# Varying a nanobody against an Acidithiobacillus DUF4168 domain-containing protein

Target sequence: MAFAAMSPSPGMQSGQGQPTQPSMQEPPAPSSVGHVNAQEMKNFAASVKEIQPINQHVQAIAANKSLSKEQKQEKVRSYGKQAMAILSEHHLTPDEYNSLIHKAETDPSFAKRANAEIQKIG

Starting nanobody, numbered sequentially along the chain: EVQLVESGGGLVQPGGSLRLSCAASDYLSDFFRIGWYRQAPGKGREFVAAIFNGRSIFYADSVKGRFTISRDNSKNTVYLQMNSLRAEDTAVYYCAASGLFGITLDYWGQGTQVTVSS

Modelled complex:
């Protein structure tokens, strides 16, 4: 399991743009996006590692042609709650986690750090 | 299974606008990350904009203030409104999604060409 960073995009860091659409959440003001300390990196890596099996189940559900759209939604919602609990156990809000995933996707050196930390867990 | 289909690309003059659509042919959870990525000639694929779990929205700095991502759950569709287009925005635009809190983009569309030329 490893992050694969995209080509760098100028200024893809904290402080993301804000749409005004009613169905969309405005991201919170960034607080830790610039520098991620060792404990935050460990919390992030542990969350990624523990959520990985959940996503394998979700991929299987998405690929299951026997399930209706409504059945897939119900099953994925249950896994969503489990993933939220994992984040909470590692002291991450969903928004903090999302910011770190985004950073790993767009910053190759951060992706390398994150991959190294994930590898240490097992 | 999720299949993503992009539309709305085309040829436009600098300063013009386009609206891209990404329709999912099957279930698309609010818990998925979904967004837009582009690849210009001779360059790697780069991030443009994404909605994470229906909550967090991120933009590349090069498009902030000009592009707006939005989602209409009732139509199972994500949009990219592109204003004040520049020649450097010329690229194939891909819609892509990841599973629940996932670290990889598992679902990709075929892409739609956007060409900005004077």
């Amino acid at each position: 399991m490893a992050f694969a960073a995209m080509s760098p995009s100028p200024g893809m860091q904290s402080g993301q743009g804000q749409p005004t659409q009613p169905s969309m959440q405005e991201p919170p003001a960034p607080s830790s996006v610039g520098h991620v300390n060792a404990q935050e990196m460990k919390n992030f890596a542990a969350s990624v590692k523990e959520i990985q099996p959940i996503n394998q189940h979700v991929q299987a559900i998405a690929a299951n042609k026997s399930l209706s759209k409504e059945q897939k939604q119900e099953k994925v919602r249950s896994y969503g709650k489990q993933a939220m609990a994992i984040l909470s156990e590692h002291h991450l809000t969903p928004d903090e986690y999302n910011s770190l995933i985004h950073k790993a996707e767009t910053d190759p050196s951060f992706a390398k750090r994150a991959n190294a930390e994930i590898q240490k867990i097992g | 299974e999720v299949q993503l289909v992009e539309s709305g690309g085309g040829l436009v003059q600098p300063g013009g606008s386009l609206r891209l659509s990404c329709a999912a042919s099957d279930y698309l959870s609010d818990f998925f990350r979904i967004g837009w990525y582009r690849q210009a000639p001779g360059k790697g694929r780069e991030f443009v904009a994404a909605i994470f779990n229906g909550r967090s929205i991120f933009y590349a700095d090069s498009v902030k203030g000009r592009f707006t991502i939005s989602r209409d759950n009732s139509k199972n569709t994500v949009y990219l409104q592109m204003n004040s287009l520049r020649a450097e925005d010329t690229a194939v635009y891909y819609c892509a999604a990841s599973g629940l809190f996932g670290i990889t983009l598992d679902y990709w569309g075929q892409g739609t060409q956007v060409t900005v030329s004077s």

Every structure and binding effect described here is predicted by computation rather than measured.

## Variant 1

Problem: The binder takes glycine in place of Phe31, tyrosine in place of Phe58 and tyrosine in place of Phe101. These respectively contact target Gly80; Asn98, Ser99 and His102; and a largely hydrophobic pocket including Ile51, Leu87 and Tyr97. How does binding respond?

Solution: The combination is predicted to boost binding and becomes the baseline. Gly31 makes no stable contact, Tyr101 keeps the pocket, and Tyr58 hydrogen-bonds to the target's Ser99 backbone. That bond may contribute, but no change is isolated.

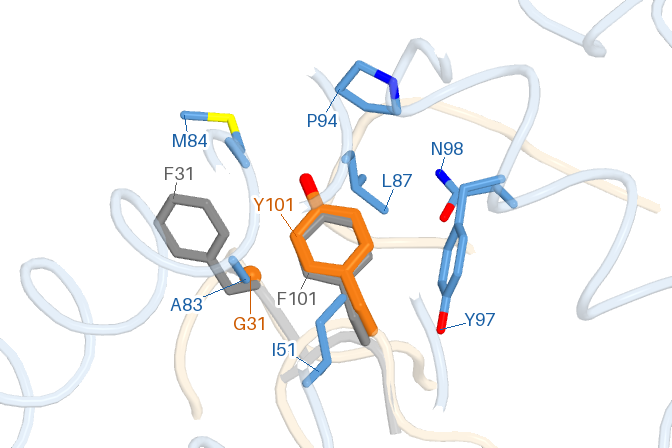
Tyrosine in place of Phe101 and glycine in place of Phe31, with old side chains gray, new ones orange, and target residues including Ile51, Leu87 and Tyr97 blue. Each close-up shows one of several predicted models, with close polar atoms joined by dashes; the text counts only contacts that most of the models share.

## Variant 2

Problem: Binder Tyr27 touches target Ala62, Lys72 and Val76, Tyr58 bonds to target Ser99, and Tyr59 has no steady partner. What follows from phenylalanine in place of Tyr27, serine in place of Tyr58 and lysine in place of Tyr59?

Solution: These changes are predicted to be harmful. The binder shifts: Phe27 retains target Val76, Ser58 bonds to target Asn98 instead, and Lys59 grazes target His102. Losing the ring at 58 may cost packing.

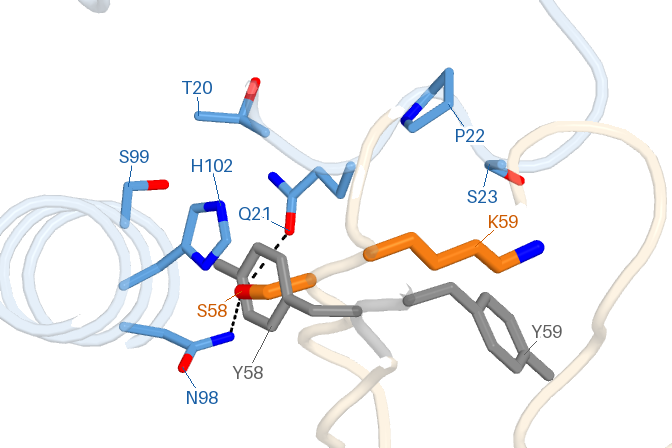
Serine in place of Tyr58 and lysine in place of Tyr59, with target Asn98, Ser99 and His102.

## Variant 3

Problem: Consider leucine in place of Tyr27, leucine in place of Phe32 and isoleucine in place of Leu105. The old residues respectively meet target Ala62, Lys72 and Val76; Val58; and, faintly, Met6 and Glu105. What happens?

Solution: Binding is predicted to diminish sharply. Leu27 keeps the same partners, but Leu32 only brushes target Val58, Ile105 stays peripheral, and the binder moves. These modest differences hardly explain so large a loss.

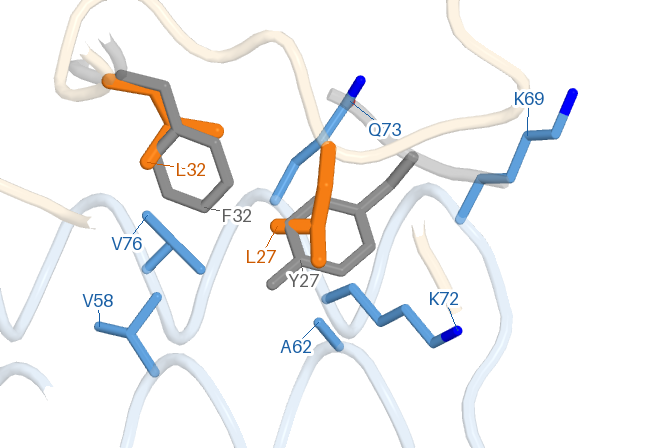
Leucine in place of both Tyr27 and Phe32, with target Val58, Lys72 and Val76.

## Variant 4

Problem: Binder Asp26 forms a salt bridge with target Lys72, which Tyr27 also touches, while Tyr58 lies against target Pro27 and His102. How do glutamate in place of Asp26, histidine in place of Tyr27 and alanine in place of Tyr58 fare?

Solution: The set is predicted to diminish binding. Glu26 and His27 find no lasting partners, and Ala58 keeps only target His102. Conserving charge does not conserve the bridge here, and any of these losses could matter.

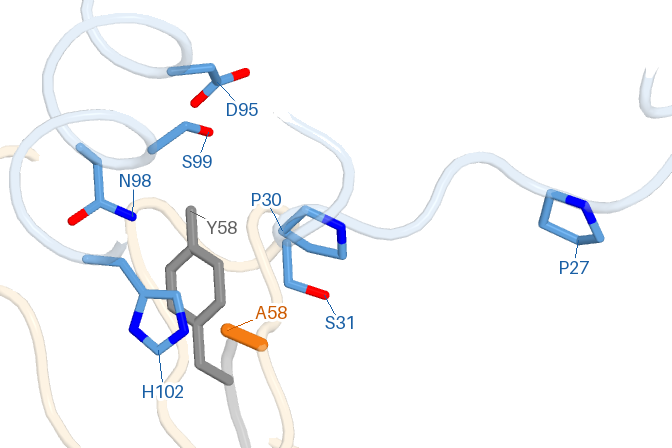
Alanine in place of Tyr58, with target Pro27, Ser99 and His102.

## Variant 5

Problem: Binder Phe32 rests on target Val58. What does asparagine in place of Phe32 do?

Solution: It is predicted to be harmful. Asn32 has no steady contact, and as the binder shifts, its Asp26 and Tyr27 both release target Lys72. The damage may come through these neighbors.

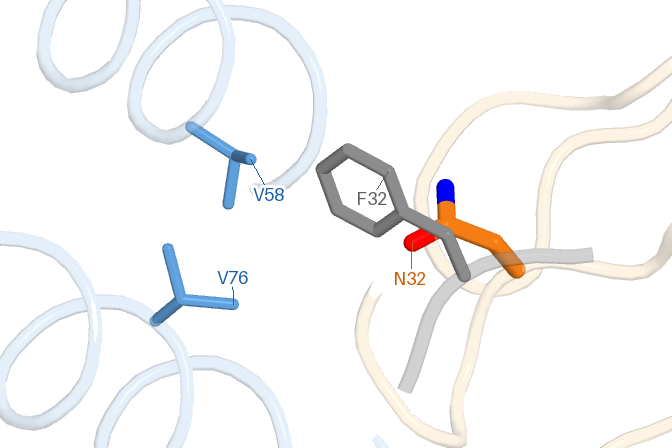
Asparagine in place of Phe32, with target Val58 and Val76.

## Variant 6

Problem: At the same contact with target Val58, what about glutamate in place of Phe32?

Solution: This change is predicted to be harmless, and the baseline stands. Glu32 also loses the contact, so the ring appears dispensable. Unlike asparagine, it spares the binder's Asp26 salt bridge, which may explain the difference.

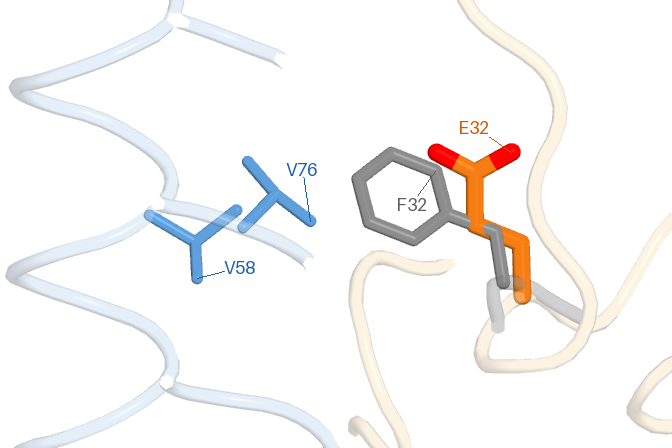
Glutamate in place of Phe32, with target Val58 and Val76.

## Variant 7

Problem: Gly99, in the binder's CDR3 loop, only skims target Asn55. What is the effect of proline in place of Gly99?

Solution: Proline is predicted to be helpful and joins the baseline. It packs against target Asn55, Val58 and Gln59. The binder resettles, with Phe32 reaching target Ala62 and framework Asn73 and Ser74 making backbone hydrogen bonds with target Lys69. The ring plausibly fills empty space while stiffening the loop.

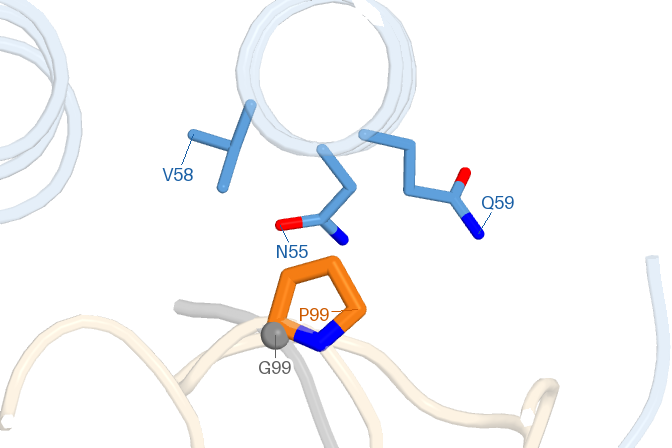
Proline in place of Gly99, with target Asn55, Val58 and Gln59.

## Variant 8

Problem: Binder Thr104 lightly touches target Ala2. Does glycine in place of Thr104 matter?

Solution: Binding is predicted to stay about level, so threonine remains. Gly104 merely grazes target Glu105, suggesting that this position contributes little.

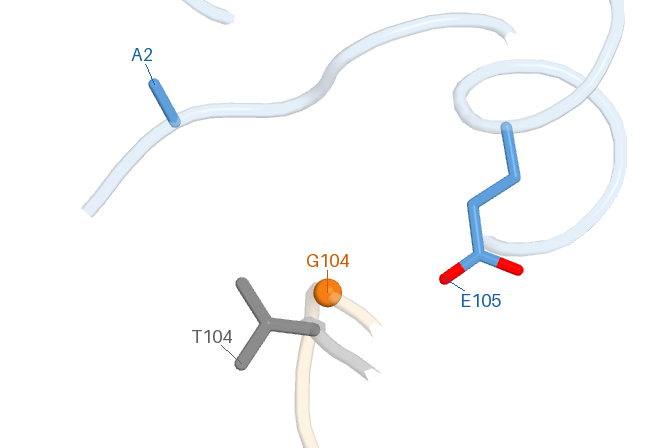
Glycine in place of Thr104, with target Ala2 and Glu105.

## Variant 9

Problem: Binder Arg33 pairs with target Glu105, Ile103 contacts target Met1, Ala2, Phe3, Val48 and Ile101, and Thr104 skims target Ala2. What comes of lysine in place of Arg33, leucine in place of Ile103 and glycine in place of Thr104?

Solution: Together they are predicted to diminish binding. Lys33 preserves the salt bridge, but Leu103 loses target Met1 and Ala2. Since Gly104 alone is neutral, poorer packing at 103 is a reasonable suspect.

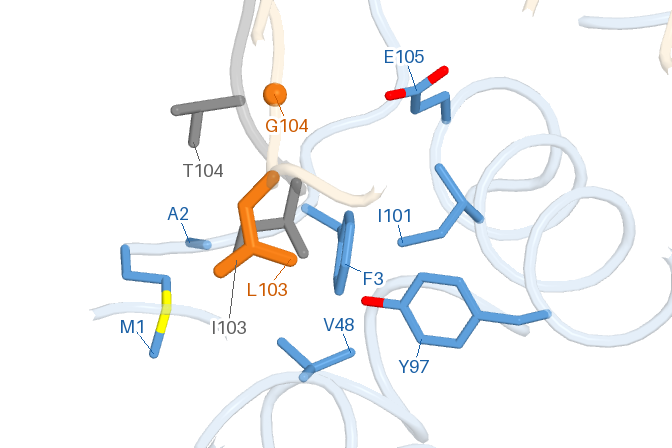
Leucine in place of Ile103 and glycine in place of Thr104, with target Phe3, Val48 and Ile101.

## Variant 10

Problem: What does leucine in place of Ile103 do alone, in that cluster around target Phe3 and Val48?

Solution: It is predicted to be very harmful. Leu103 retains only those two partners, and the binder shifts. Isoleucine branches nearer the backbone, a shape that apparently suits this site. Why the preceding combination suffers less is unclear.

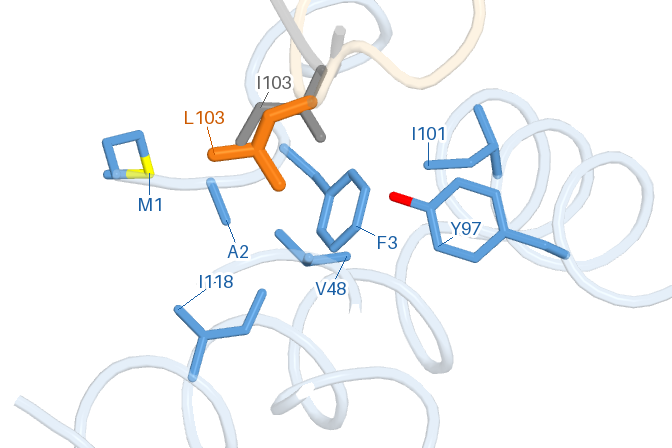
Leucine in place of Ile103, with target Phe3, Val48 and Ile101.

## Variant 11

Problem: Binder Leu105 sits at the fringe of target Met6 and Glu105. How does tyrosine in place of Leu105 fare?

Solution: The change is predicted to be harmless but is not adopted. Tyr105 packs against target Glu105, while binder Asn73 and Tyr107 lose hydrogen bonds to target Lys69 and Gln59. Gain and loss may cancel.

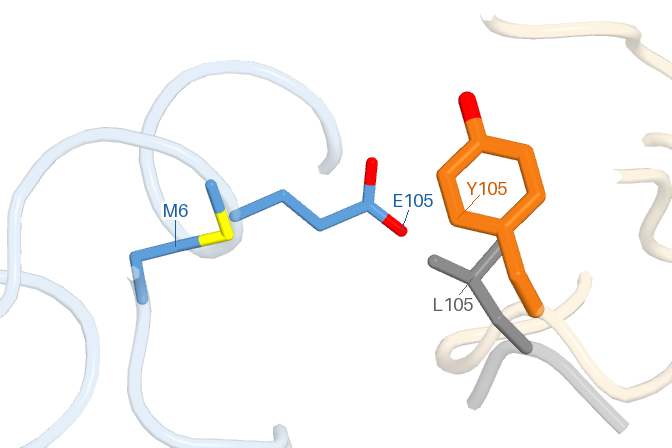
Tyrosine in place of Leu105, with target Met6 and Glu105.

## Variant 12

Problem: Binder Asp30 pairs with target Arg77, Ser56 hydrogen-bonds to target Asp95 and Asn98, and Tyr58 contacts target Ser99 and His102. What follows from glutamine in place of Asp30, asparagine in place of Ser56 and glutamate in place of Tyr58?

Solution: A steep fall in binding is predicted. The model cannot place the binder reliably, so new contacts are unknown. Removing both a salt bridge and an aromatic contact may be responsible.

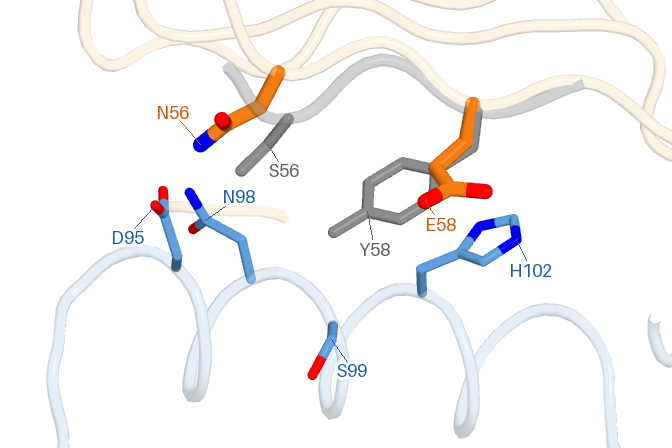
Glutamate in place of Tyr58 and asparagine in place of Ser56, laid onto the baseline's pose with target Asp95, Asn98 and His102.

## Variant 13

Problem: Binder Asp30 offsets the positive charge of target Arg77. What happens with tyrosine in place of Asp30?

Solution: Tyrosine is predicted to diminish binding. It finds no stable partner and the binder moves, suggesting that the salt bridge helps anchor this edge.

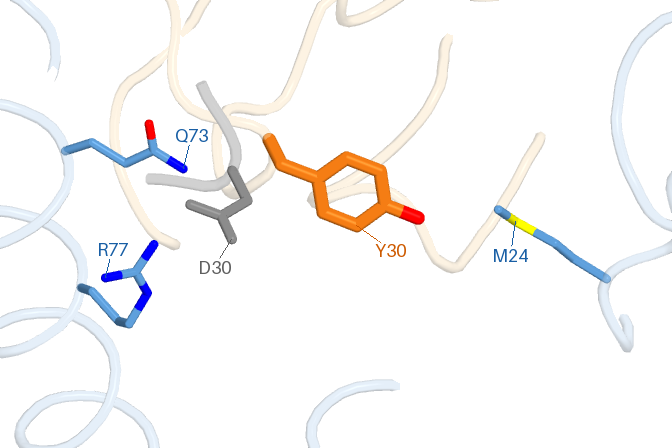
Tyrosine in place of Asp30, with target Gln73 and Arg77.

## Variant 14

Problem: Take aspartate in place of Ser56, methionine in place of Ile103 and valine in place of Leu105. The originals respectively bond to target Asp95 and Asn98, fill the target's Phe3 cluster and brush target Met6 and Glu105. What results?

Solution: The trio is predicted to be severely harmful. Asp56 brings negative charge beside target Asp95, Met103 loses target Met1 and Ala2, and Val105 remains marginal. Repulsion and poorer packing could both contribute.

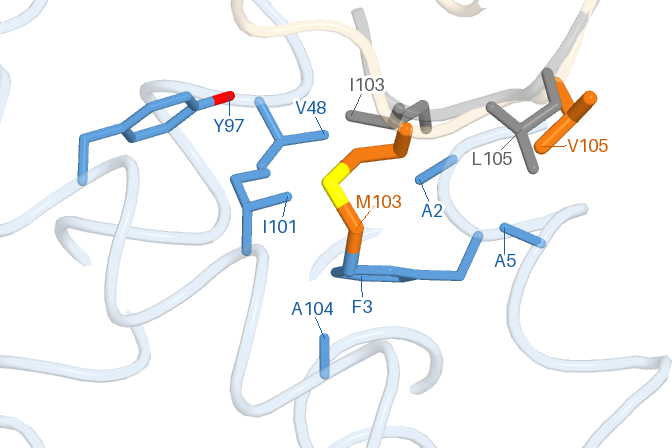
Methionine in place of Ile103 and valine in place of Leu105, with target Phe3, Val48 and Ile101.

## Variant 15

Problem: Binder Arg55 pairs with target Asp95, Tyr101 occupies the target's Ile51 pocket, and Ile103 fills its Phe3 cluster. How do lysine in place of Arg55, isoleucine in place of Tyr101 and valine in place of Ile103 perform?

Solution: They are predicted to diminish binding greatly, and no trustworthy binding arrangement emerges. Shrinking two neighboring hydrophobic anchors is a plausible cause, though the lysine cannot be excluded.

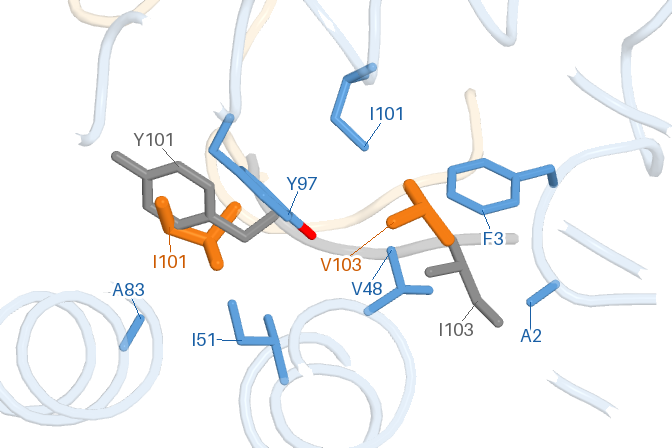
Isoleucine in place of Tyr101 and valine in place of Ile103, with target Phe3, Ile51 and Tyr97.

## Variant 16

Problem: Binder Asp26 and Asp30 pair with target Lys72 and Arg77, and Tyr101 packs against target Ile51, Ala83, Leu87 and Tyr97. What about threonine in place of Asp26, proline in place of Asp30 and methionine in place of Tyr101?

Solution: This variant is predicted to be strongly harmful. Both salt bridges vanish, while Met101 stays in the pocket, trading target Ala83 for Met84. The lost charges probably contribute, but methionine's share is unknown.

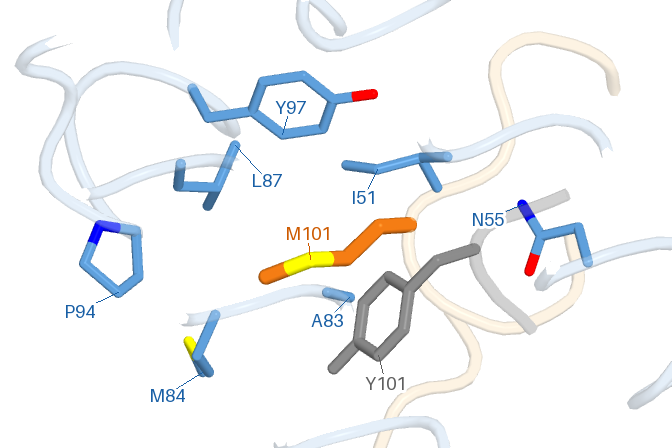
Methionine in place of Tyr101, with target Ile51, Met84, Leu87 and Tyr97.

## Variant 17

Problem: Binder Ser56 and Tyr58 hydrogen-bond along target Asp95, Asn98 and Ser99, and Leu105 skims target Met6 and Glu105. What follows from leucine in place of Ser56, phenylalanine in place of Tyr58 and tyrosine in place of Leu105?

Solution: Little difference in binding is predicted, and the baseline stays. Leu56 packs against target Asn98, Phe58 against target Pro30, Ser99 and His102, and Tyr105 against target Glu105. Packing may compensate for the missing hydrogen bonds.

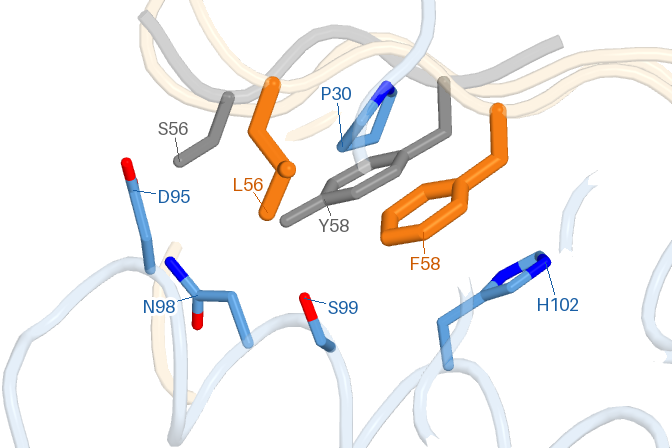
Phenylalanine in place of Tyr58 and leucine in place of Ser56, with target Asn98, Ser99 and His102.

## What the target wants

The best design is variant 7, which carries Gly31, Tyr58, Pro99 and Tyr101. It is predicted to bind better than the start, with a confidently modelled interface.

Its sequence: EVQLVESGGGLVQPGGSLRLSCAASDYLSDGFRIGWYRQAPGKGREFVAAIFNGRSIYYADSVKGRFTISRDNSKNTVYLQMNSLRAEDTAVYYCAASPLYGITLDYWGQGTQVTVSS

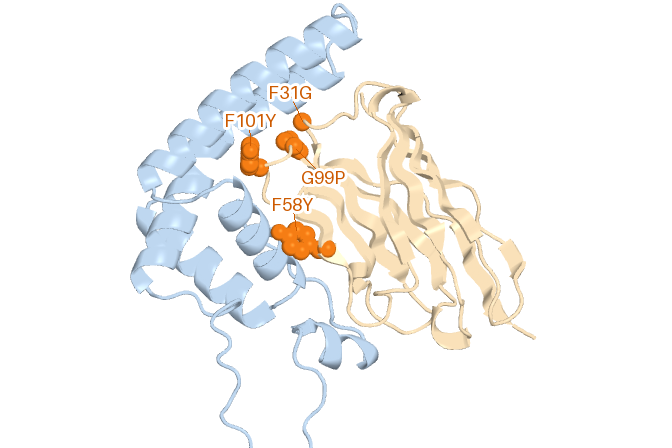
The final complex, with the target pale blue, the binder pale orange and side chains that differ from the start as orange spheres.

The predictions favor a hydrophobic CDR3 core: proline at 99 against target Asn55, Val58 and Gln59, isoleucine at 103 against target Phe3 and Val48, and probably an aromatic ring at 101 in the target's Ile51 pocket. Beside target His102, binder position 58 appears to prefer a ring, with the hydroxyl optional.

Around this core, they favor keeping complementary charges. Binder Asp30 opposite target Arg77 has the most direct support. Binder Asp26, Arg33 and Arg55 pair with target Lys72, Glu105 and Asp95, but are changed only in combinations.

Binder positions 104 and 105 tolerate glycine and tyrosine respectively. The predictions disfavor leucine at 103, tyrosine at 30 and asparagine at 32 and, less certainly, small residues at 58 or negative charge at 56 beside target Asp95.